An arginine stands out on one of the target's helices, a long, charged side chain among small alanines and threonines. The target is a DUF222 domain-containing protein from Microbacteriaceae, and the design that faces it is a 67-residue minibinder with two helices joined by a loop.

Target sequence: MSDAPRSGPAPVDRIDATADPRTLLDTLATAAGRALPASVVDTVLSVERHRSIADRMAGRPGTVRSVRLTGVEETLTLAEDDGRLTTEAARVSGGVTIARRQPPVGQWLALFAGEVAAVATDAAGDAAEVSASLGRLGVRTADPFRVTDADVPAGLAALTATAQSRLTTEDGATVGRITALLVDALPRVAGSGEPEIVVRRTATSYLPDTLRAFTALPADWAATHRLANGSTPAEALRDQLAALEAAAVRMRDAAVGRDATEVLVNGRFLDDRFRASSLDLGD

Starting binder: DEERLEELLEEDEKLFEKLLKLAKKYVDDDDFFFFDDDGAFYFSIKNLFFQMYFLIIFFSLRRFRRR

Folding the sequences together gives this model.
Amino acid sequence: MSDAPRSGPAPVDRIDATADPRTLLDTLATAAGRALPASVVDTVLSVERHRSIADRMAGRPGTVRSVRLTGVEETLTLAEDDGRLTTEAARVSGGVTIARRQPPVGQWLALFAGEVAAVATDAAGDAAEVSASLGRLGVRTADPFRVTDADVPAGLAALTATAQSRLTTEDGATVGRITALLVDALPRVAGSGEPEIVVRRTATSYLPDTLRAFTALPADWAATHRLANGSTPAEALRDQLAALEAAAVRMRDAAVGRDATEVLVNGRFLDDRFRASSLDLGD
Amino acid sequence: DEERLEELLEEDEKLFEKLLKLAKKYVDDDDFFFFDDDGAFYFSIKNLFFQMYFLIIFFSLRRFRRR
Repeated sequence: MSDAPRSGPAPVDRIDATADPRTLLDTLATAAGRALPASVVDTVLSVERHRSIADRMAGRPGTVRSVRLTGVEETLTLAEDDGRLTTEAARVSGGVTIARRQPPVGQWLALFAGEVAAVATDAAGDAAEVSASLGRLGVRTADPFRVTDADVPAGLAALTATAQSRLTTEDGATVGRITALLVDALPRVAGSGEPEIVVRRTATSYLPDTLRAFTALPADWAATHRLANGSTPAEALRDQLAALEAAAVRMRDAAVGRDATEVLVNGRFLDDRFRASSLDLGD
Repeated sequence: DEERLEELLEEDEKLFEKLLKLAKKYVDDDDFFFFDDDGAFYFSIKNLFFQMYFLIIFFSLRRFRRR
């Protein structure tokens, strides 16, 4: 917007952009406001500003201090506090928060961009027109691994079909087994409070996040690149799917036996595993 | 007219380029993998931000036509 007031003499690669988190917030708020349909932007996007006395006297709108997006699946908040950015991602299922985390800013920005796309597609009164227009521009507007709380079995079926079209036969089969276990467990834990939340979180967050993280990678790179721990991303995916399957087996068996404690134990195992990342390759 | 539309789209492109430059500070240069204190984080922020850029253009065009 205004280039002249910020034209400093220092080279760009030596400027500490961390010292300007308010510029990131302002730019993000502007971009999100333009990326959302006018019909919903005032409802889903909340921008908090602080106006100094000088700002008020000059008629300026003030400095953006926080941006919150109330998305389809998550409420995402980025705020500046004493020169430092803080993040929050709160995943909501069935009116209940099933996961709350403070991802690194980079991860938060990726979640934010994806959720803006989801809101724009879902909230528009002509969602098919929006999706078709973006498809003509070459933009993928749907998250192929999104599983909404409104219809978890249908979302898992679509997720499985997509995974099987993009993954190896073996990994696709593992996803199919995981989703079948979750579909079987879900009605057995319905109305049970926290056990239902755990099963729902696995279906709507942990499994989709794992698949999103892997399928965002170039195929050759995912198959051949060696991470710091010596494995490839393809090998890390296999390990993560195995962990999800083991937990899903135990949760389904516990749900059959009406053992809520065992469901919660496996839920804690998954929560702990996903605290670091959706696809943990640092083991 | 066409000149005004071109100016609007150029403004949208500059906005996106500014956002991407600011965001790069918080992502590794290795394209698709990020490491933090708690473990590995694996995303392609470029693909998600291109989705956001095309939405900006789409709704700018829609708002321009309403004027």

Every structure and change in binding here is a computer prediction, with nothing measured in the lab. Each mutant is made from the best design so far and compared with it, and only swaps that improve on it carry forward.

## Mutant 1: L55P and F58E

In the binder's second helix, Leu55 rests on the target's Ala35, Ala117, Ala120 and Leu134, and Phe58 on its Val130, Ser133 and Leu134. Would L55P with F58E loosen the grip?

Prediction: Yes, it loosens.

The mutant has no reliable docked position. Proline disrupts helices and glutamate puts charge on a largely nonpolar patch, so either could be responsible.

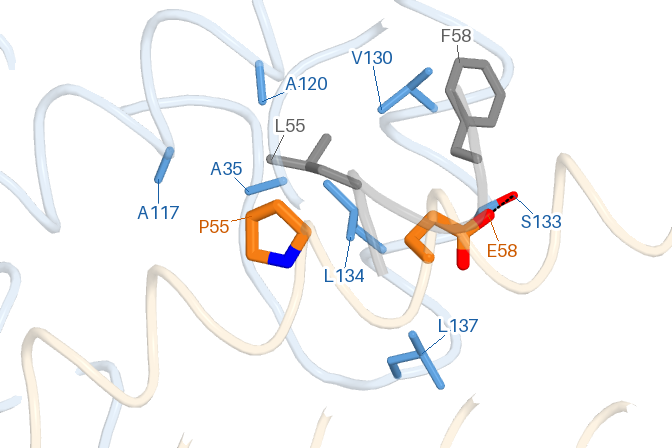
L55P and F58E near the target's Ala35, Ala117 and Leu134, with old side chains gray, new ones orange and target residues blue. The close-ups each come from a single predicted structure, whose polar contacts are dashed; some don't hold up in repeat predictions, and the text doesn't count them.

## Mutant 2: Y26D, F32R and I45L

The binder's Tyr26, in the first helix, touches the target's Leu24, Leu85 and Val105. Loop residue Phe32 has no lasting contact, while second-helix Ile45 meets the target's Leu109 and Ala110. How do Y26D, F32R and I45L affect the favourability of binding?

Prediction: It goes down sharply.

No convincing complex emerges. Placing aspartate among greasy side chains is a plausible cause, though the swaps cannot be separated.

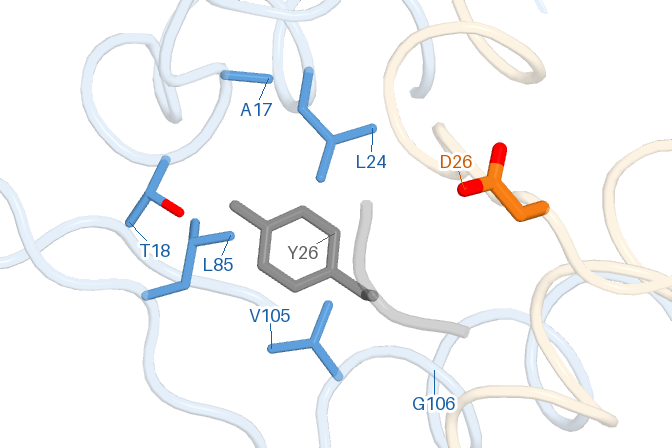
Y26D, laid onto the earlier pose, near the target's Leu24, Leu85 and Val105.

## Mutant 3: A40V and L55I

Consider A40V, at a loop position with no regular target contact, and L55I, at the leucine lying against the target's Ala35, Ala117, Ala120 and Leu134. Do they raise, lower or preserve binding?

Prediction: They lower it.

The binder shifts. Val40 finds the target's Phe274, and Ile55 keeps Ala35 and Ala117 but trades Ala120 and Leu134 for Val139. Isoleucine branches near the backbone and may fit less comfortably, but the valine could also contribute.

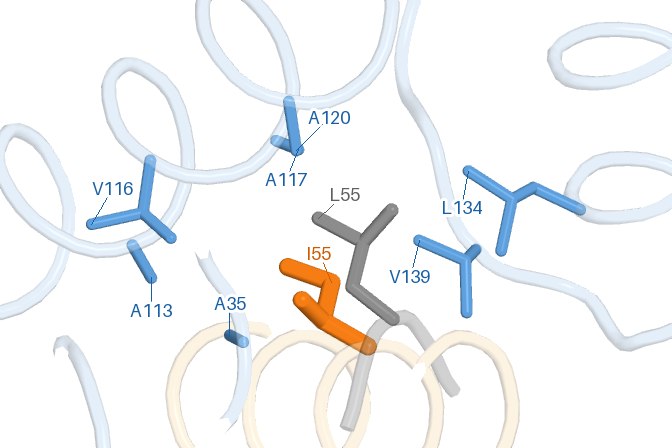
L55I near the target's Ala35, Ala117, Leu134 and Val139.

## Mutant 4: L15T

Leu15, in the binder's first helix, spans the target's Thr30, Ala31 and Arg34. How does L15T alter recognition?

Prediction: Recognition worsens.

In a shifted pose, threonine reaches only Ala31. Being shorter and more polar, it probably cannot replace leucine's nonpolar cover over this stretch of helix.

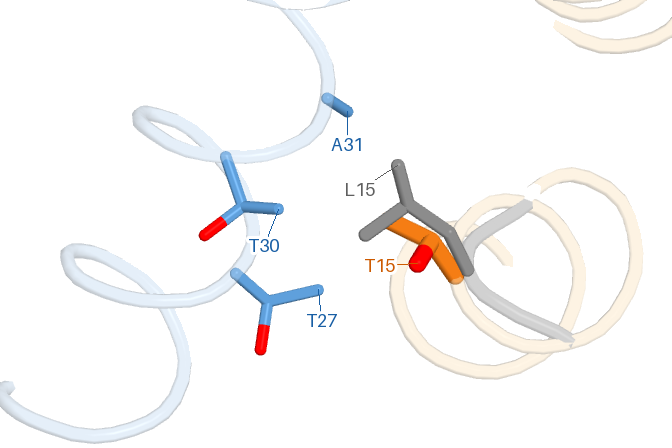
L15T near the target's Thr27, Thr30 and Ala31, with the old binder laid onto the new pose.

## Mutant 5: S44N

The binder's Ser44 sits at the end of the loop, without a consistent partner on the target. Would the S44N mutant lose grip?

Prediction: No, its grip stays about the same.

The pose moves, but asparagine finds no partner either. Exchanging small polar residues here seems to matter little, and serine stays.

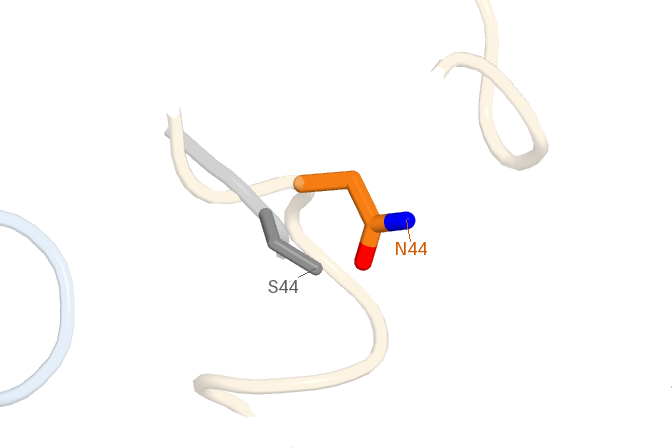
S44N, with the old binder laid onto the new pose and no target residue close enough to draw.

## Mutant 6: A23F

Ala23, in the binder's first helix, just grazes the target's Leu109. How does A23F affect the favourability of binding?

Prediction: It goes down.

The mutant cannot be placed with confidence. A phenyl ring may be too bulky for the space alanine occupies.

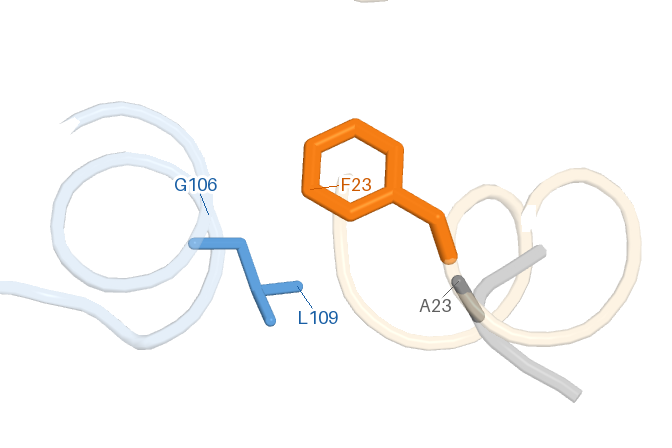
A23F near the target's Gly106 and Leu109.

## Mutant 7: L19I

Consider L19I, at a first-helix leucine nestled against the target's Thr27 and Leu28. Does it raise, lower or preserve binding?

Prediction: It lowers it.

There is no dependable pose to inspect. The two side chains match in size and greasiness, so shape, or isoleucine's weaker preference for helices, is the likely difference.

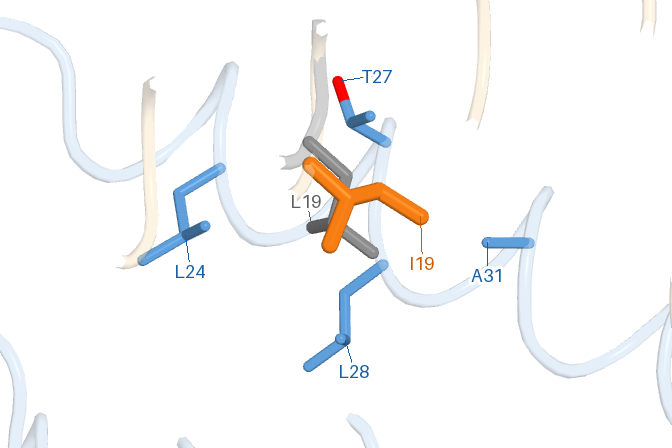
L19I, laid onto the earlier pose, near the target's Thr27, Leu28 and Ala31.

## Mutant 8: L15D and D38L

The binder's Leu15 covers the target's Thr30, Ala31 and Arg34, while loop residue Asp38 makes no persistent contact. How do L15D and D38L alter recognition?

Prediction: Recognition worsens greatly.

The docking becomes uncertain. Given the threonine result, losing Leu15 is the main suspect, although D38L may play a part.

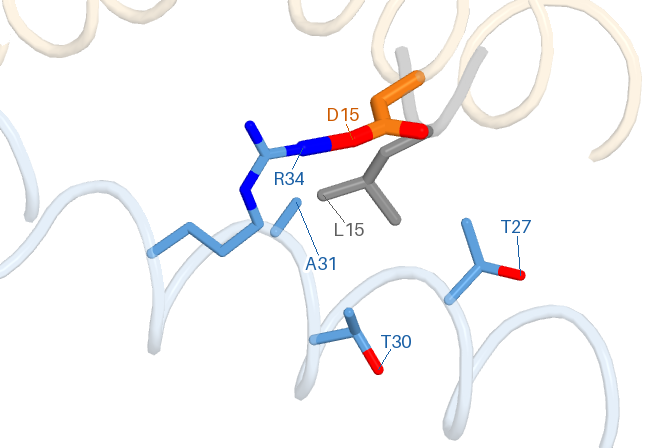
L15D near the target's Thr30, Ala31 and Arg34.

## Mutant 9: F59E

Phe59, late in the binder's second helix, leans on the target's Ala35, Leu36 and Pro37. Would the F59E mutant lose grip?

Prediction: No, its grip tightens, making this the best design so far.

Glu59 only brushes the target's Arg34, Ala35 and Pro37. The binder resettles, bringing its Phe43 onto the target's Met251 and its Gln51 onto Tyr206. A negative charge may suit Arg34's neighbourhood, but no salt bridge from Glu59 appears, so the gain could come from the new seating.

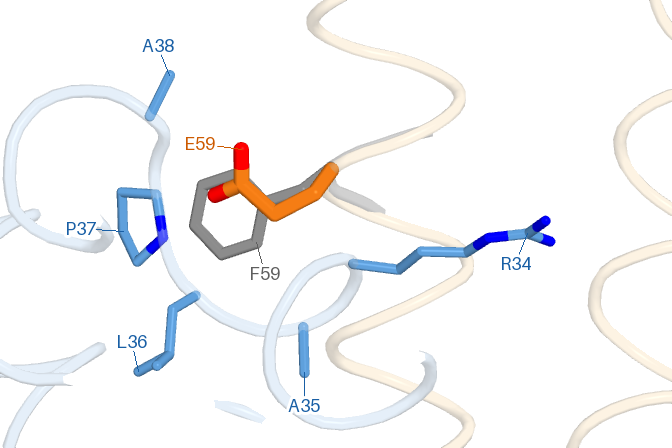
F59E near the target's Arg34, Ala35 and Pro37, with the old binder laid onto the new pose.

## Mutant 10: L15E

With Glu59 in place, the binder's Leu15 still lies across the target's Thr30, Ala31 and Arg34. How does L15E affect the favourability of binding?

Prediction: It falls steeply.

The pose shifts, and glutamate touches Arg34 but loses Thr30 and Ala31. An opposite charge nearby apparently cannot make up for leucine's nonpolar packing.

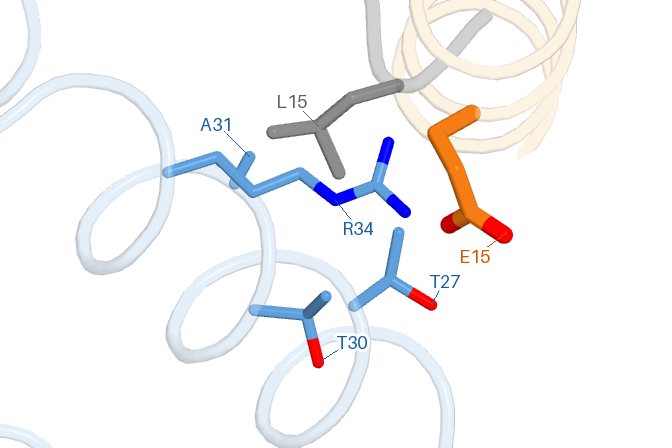
L15E near the target's Thr30, Ala31 and Arg34.

## Mutant 11: F54R and F58Y

In the current pose, second-helix Phe54 meets the target's Thr210 and Ala213, and Phe58 meets its Ala216. Consider F54R with F58Y. Do they raise, lower or preserve binding?

Prediction: They lower it.

The binder docks differently, with Arg54 against the target's Pro218 and Tyr58 lacking a stable contact. Both swaps add polarity to a largely nonpolar face, which may explain the loss.

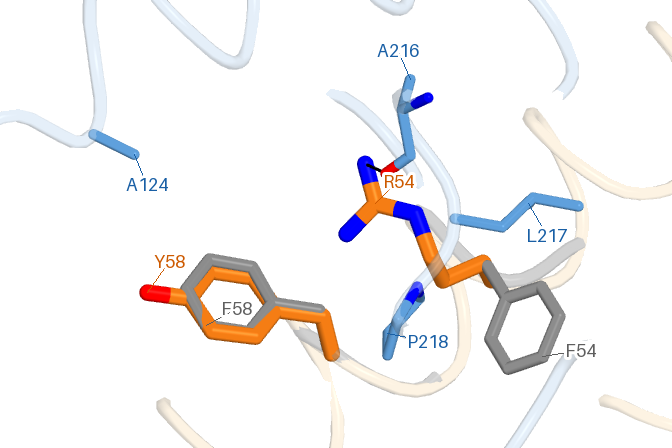
F54R and F58Y near the target's Ala216, Leu217 and Pro218, with the old binder laid onto the new pose.

## Mutant 12: Y26F and I56M

The binder's Tyr26 contacts the target's Leu24, Leu85 and Val105, and second-helix Ile56 contacts its Ala31, Arg34 and Ala35. How do Y26F and I56M alter recognition?

Prediction: Recognition improves, and both swaps carry forward.

Phe26 touches the target's Asp20, Pro21, Leu24 and Leu85, while Met56 keeps isoleucine's partners. As the pose adjusts, the binder's Glu6 and Glu13 gain hydrogen bonds to the target's His225 and Asn229, respectively. Dropping the hydroxyl may suit a greasy pocket, and methionine's flexibility may ease the fit, but neither swap is tested alone.

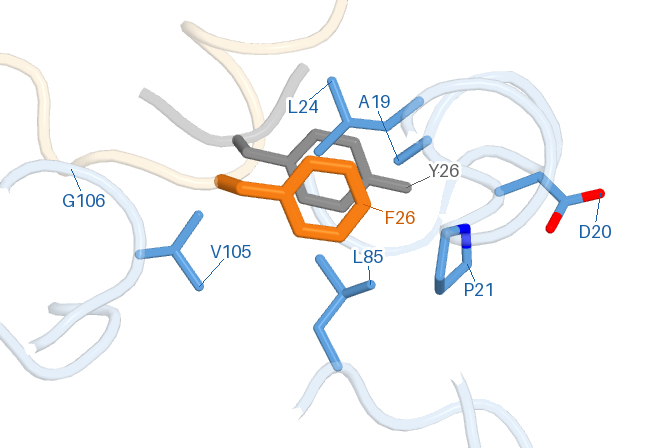
Y26F near the target's Asp20, Pro21, Leu24 and Leu85.

## Mutant 13: L15S and L19M

The binder's Leu15 sits against the target's Thr30, Ala31 and Arg34, and Leu19, a turn along, against Thr27 and Leu28. Would L15S with L19M loosen the grip?

Prediction: Yes, considerably.

Ser15 merely skims the target, whereas Met19 keeps leucine's partners and adds Ala31. The binder moves, and its Glu6 loses the bond to the target's His225. Serine is the likelier cause, echoing the other polar swaps at position 15, though methionine cannot be cleared.

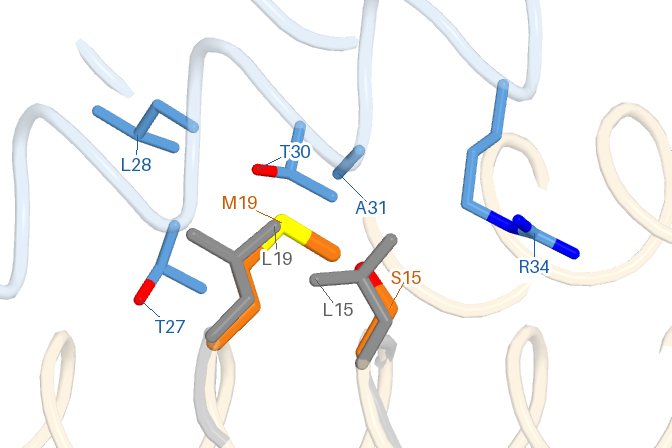
L15S and L19M near the target's Thr27, Ala31 and Arg34, with the old binder laid onto the new pose.

## Mutant 14: F41G, M52L and L55A

Loop residue Phe41 now rests on the target's Arg250 and Met251. In the second helix, Met52 touches the target's Ala31 and Val116, and Leu55 its Ala35, Ala117 and Ala120. How do F41G, M52L and L55A affect the favourability of binding?

Prediction: It goes up, and all three swaps are kept.

Gly41 forms a backbone hydrogen bond with the target's Arg250, Leu52 meets Ala113 and Val116, and Ala55 retains Ala117. The binder's loop also gains contacts, from Asp31 to the target's Gln107 and from Phe32 to Val198. Glycine may free the loop, and alanine, unlike proline or isoleucine, strongly favors a helix. The credit belongs to the set.

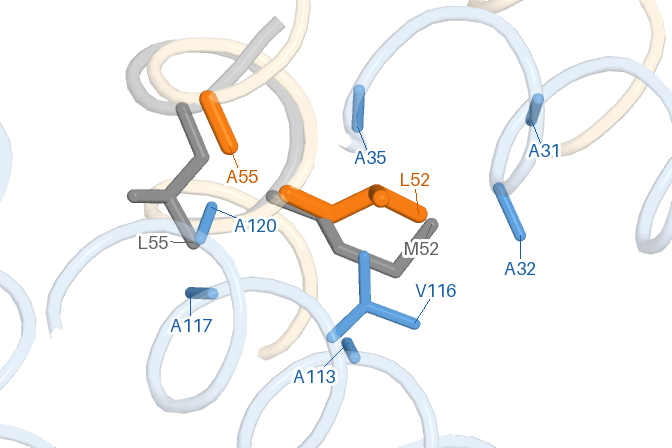
M52L and L55A near the target's Ala113, Val116 and Ala117.

## Mutant 15: F54Q

Consider F54Q, at a binder ring now surrounded by the target's Ala213, Phe214, Leu217, Pro233 and Ala236. Does it raise, lower or preserve binding?

Prediction: It lowers it substantially.

The binder shifts, leaving Gln54 against the target's Thr141, away from that pocket. A polar amide is probably a poor substitute for a ring in such nonpolar surroundings, consistent with the earlier arginine mutant.

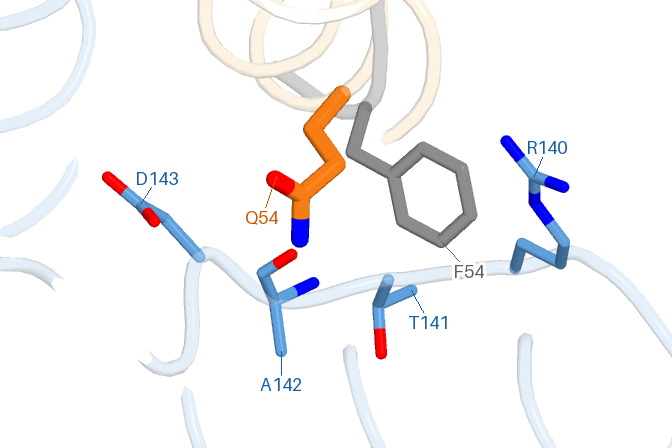
F54Q near the target's Arg140 and Thr141, with the old binder laid onto the new pose.

## What this target wants

The best design overall is mutant 14, carrying Y26F, F41G, M52L, L55A, I56M and F59E. Its interface is modelled with confidence, and it is predicted to bind far better than the starting design.

Final binder: DEERLEELLEEDEKLFEKLLKLAKKFVDDDDFFFFDDDGAGYFSIKNLFFQLYFAMIFESLRRFRRR

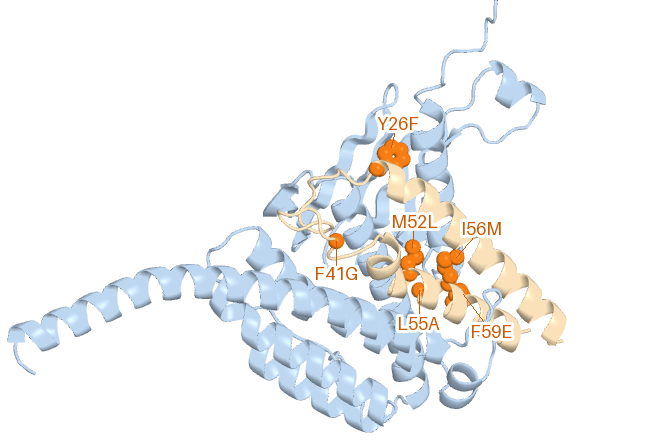
The final complex, with the target pale blue, the binder pale orange and side chains changed from the start as orange spheres.

The predictions favor nonpolar anchors on both binder helices. The clearest are Leu15, across the target's Thr30, Ala31 and Arg34, and Phe54, in the pocket lined by its Phe214 and Leu217. Leucine also suits position 19, beside the target's Thr27 and Leu28, and an aromatic ring appears to suit position 26, beside its Leu24 and Leu85.

Bulk is not needed everywhere. Alanine serves at 23, and Gly41, Leu52 and Ala55 do well as a group. Charge fits around the anchors, with the binder's Glu11 and Asp12 forming salt bridges to the target's Arg34, and glutamate preferred to phenylalanine at 59.

The predictions argue against polar or charged residues at binder positions 15 and 54, isoleucine at 19 and phenylalanine at 23. Aspartate at 26, proline or isoleucine at 55, and glutamate or tyrosine at 58 also deserve caution, though each is seen only alongside other swaps.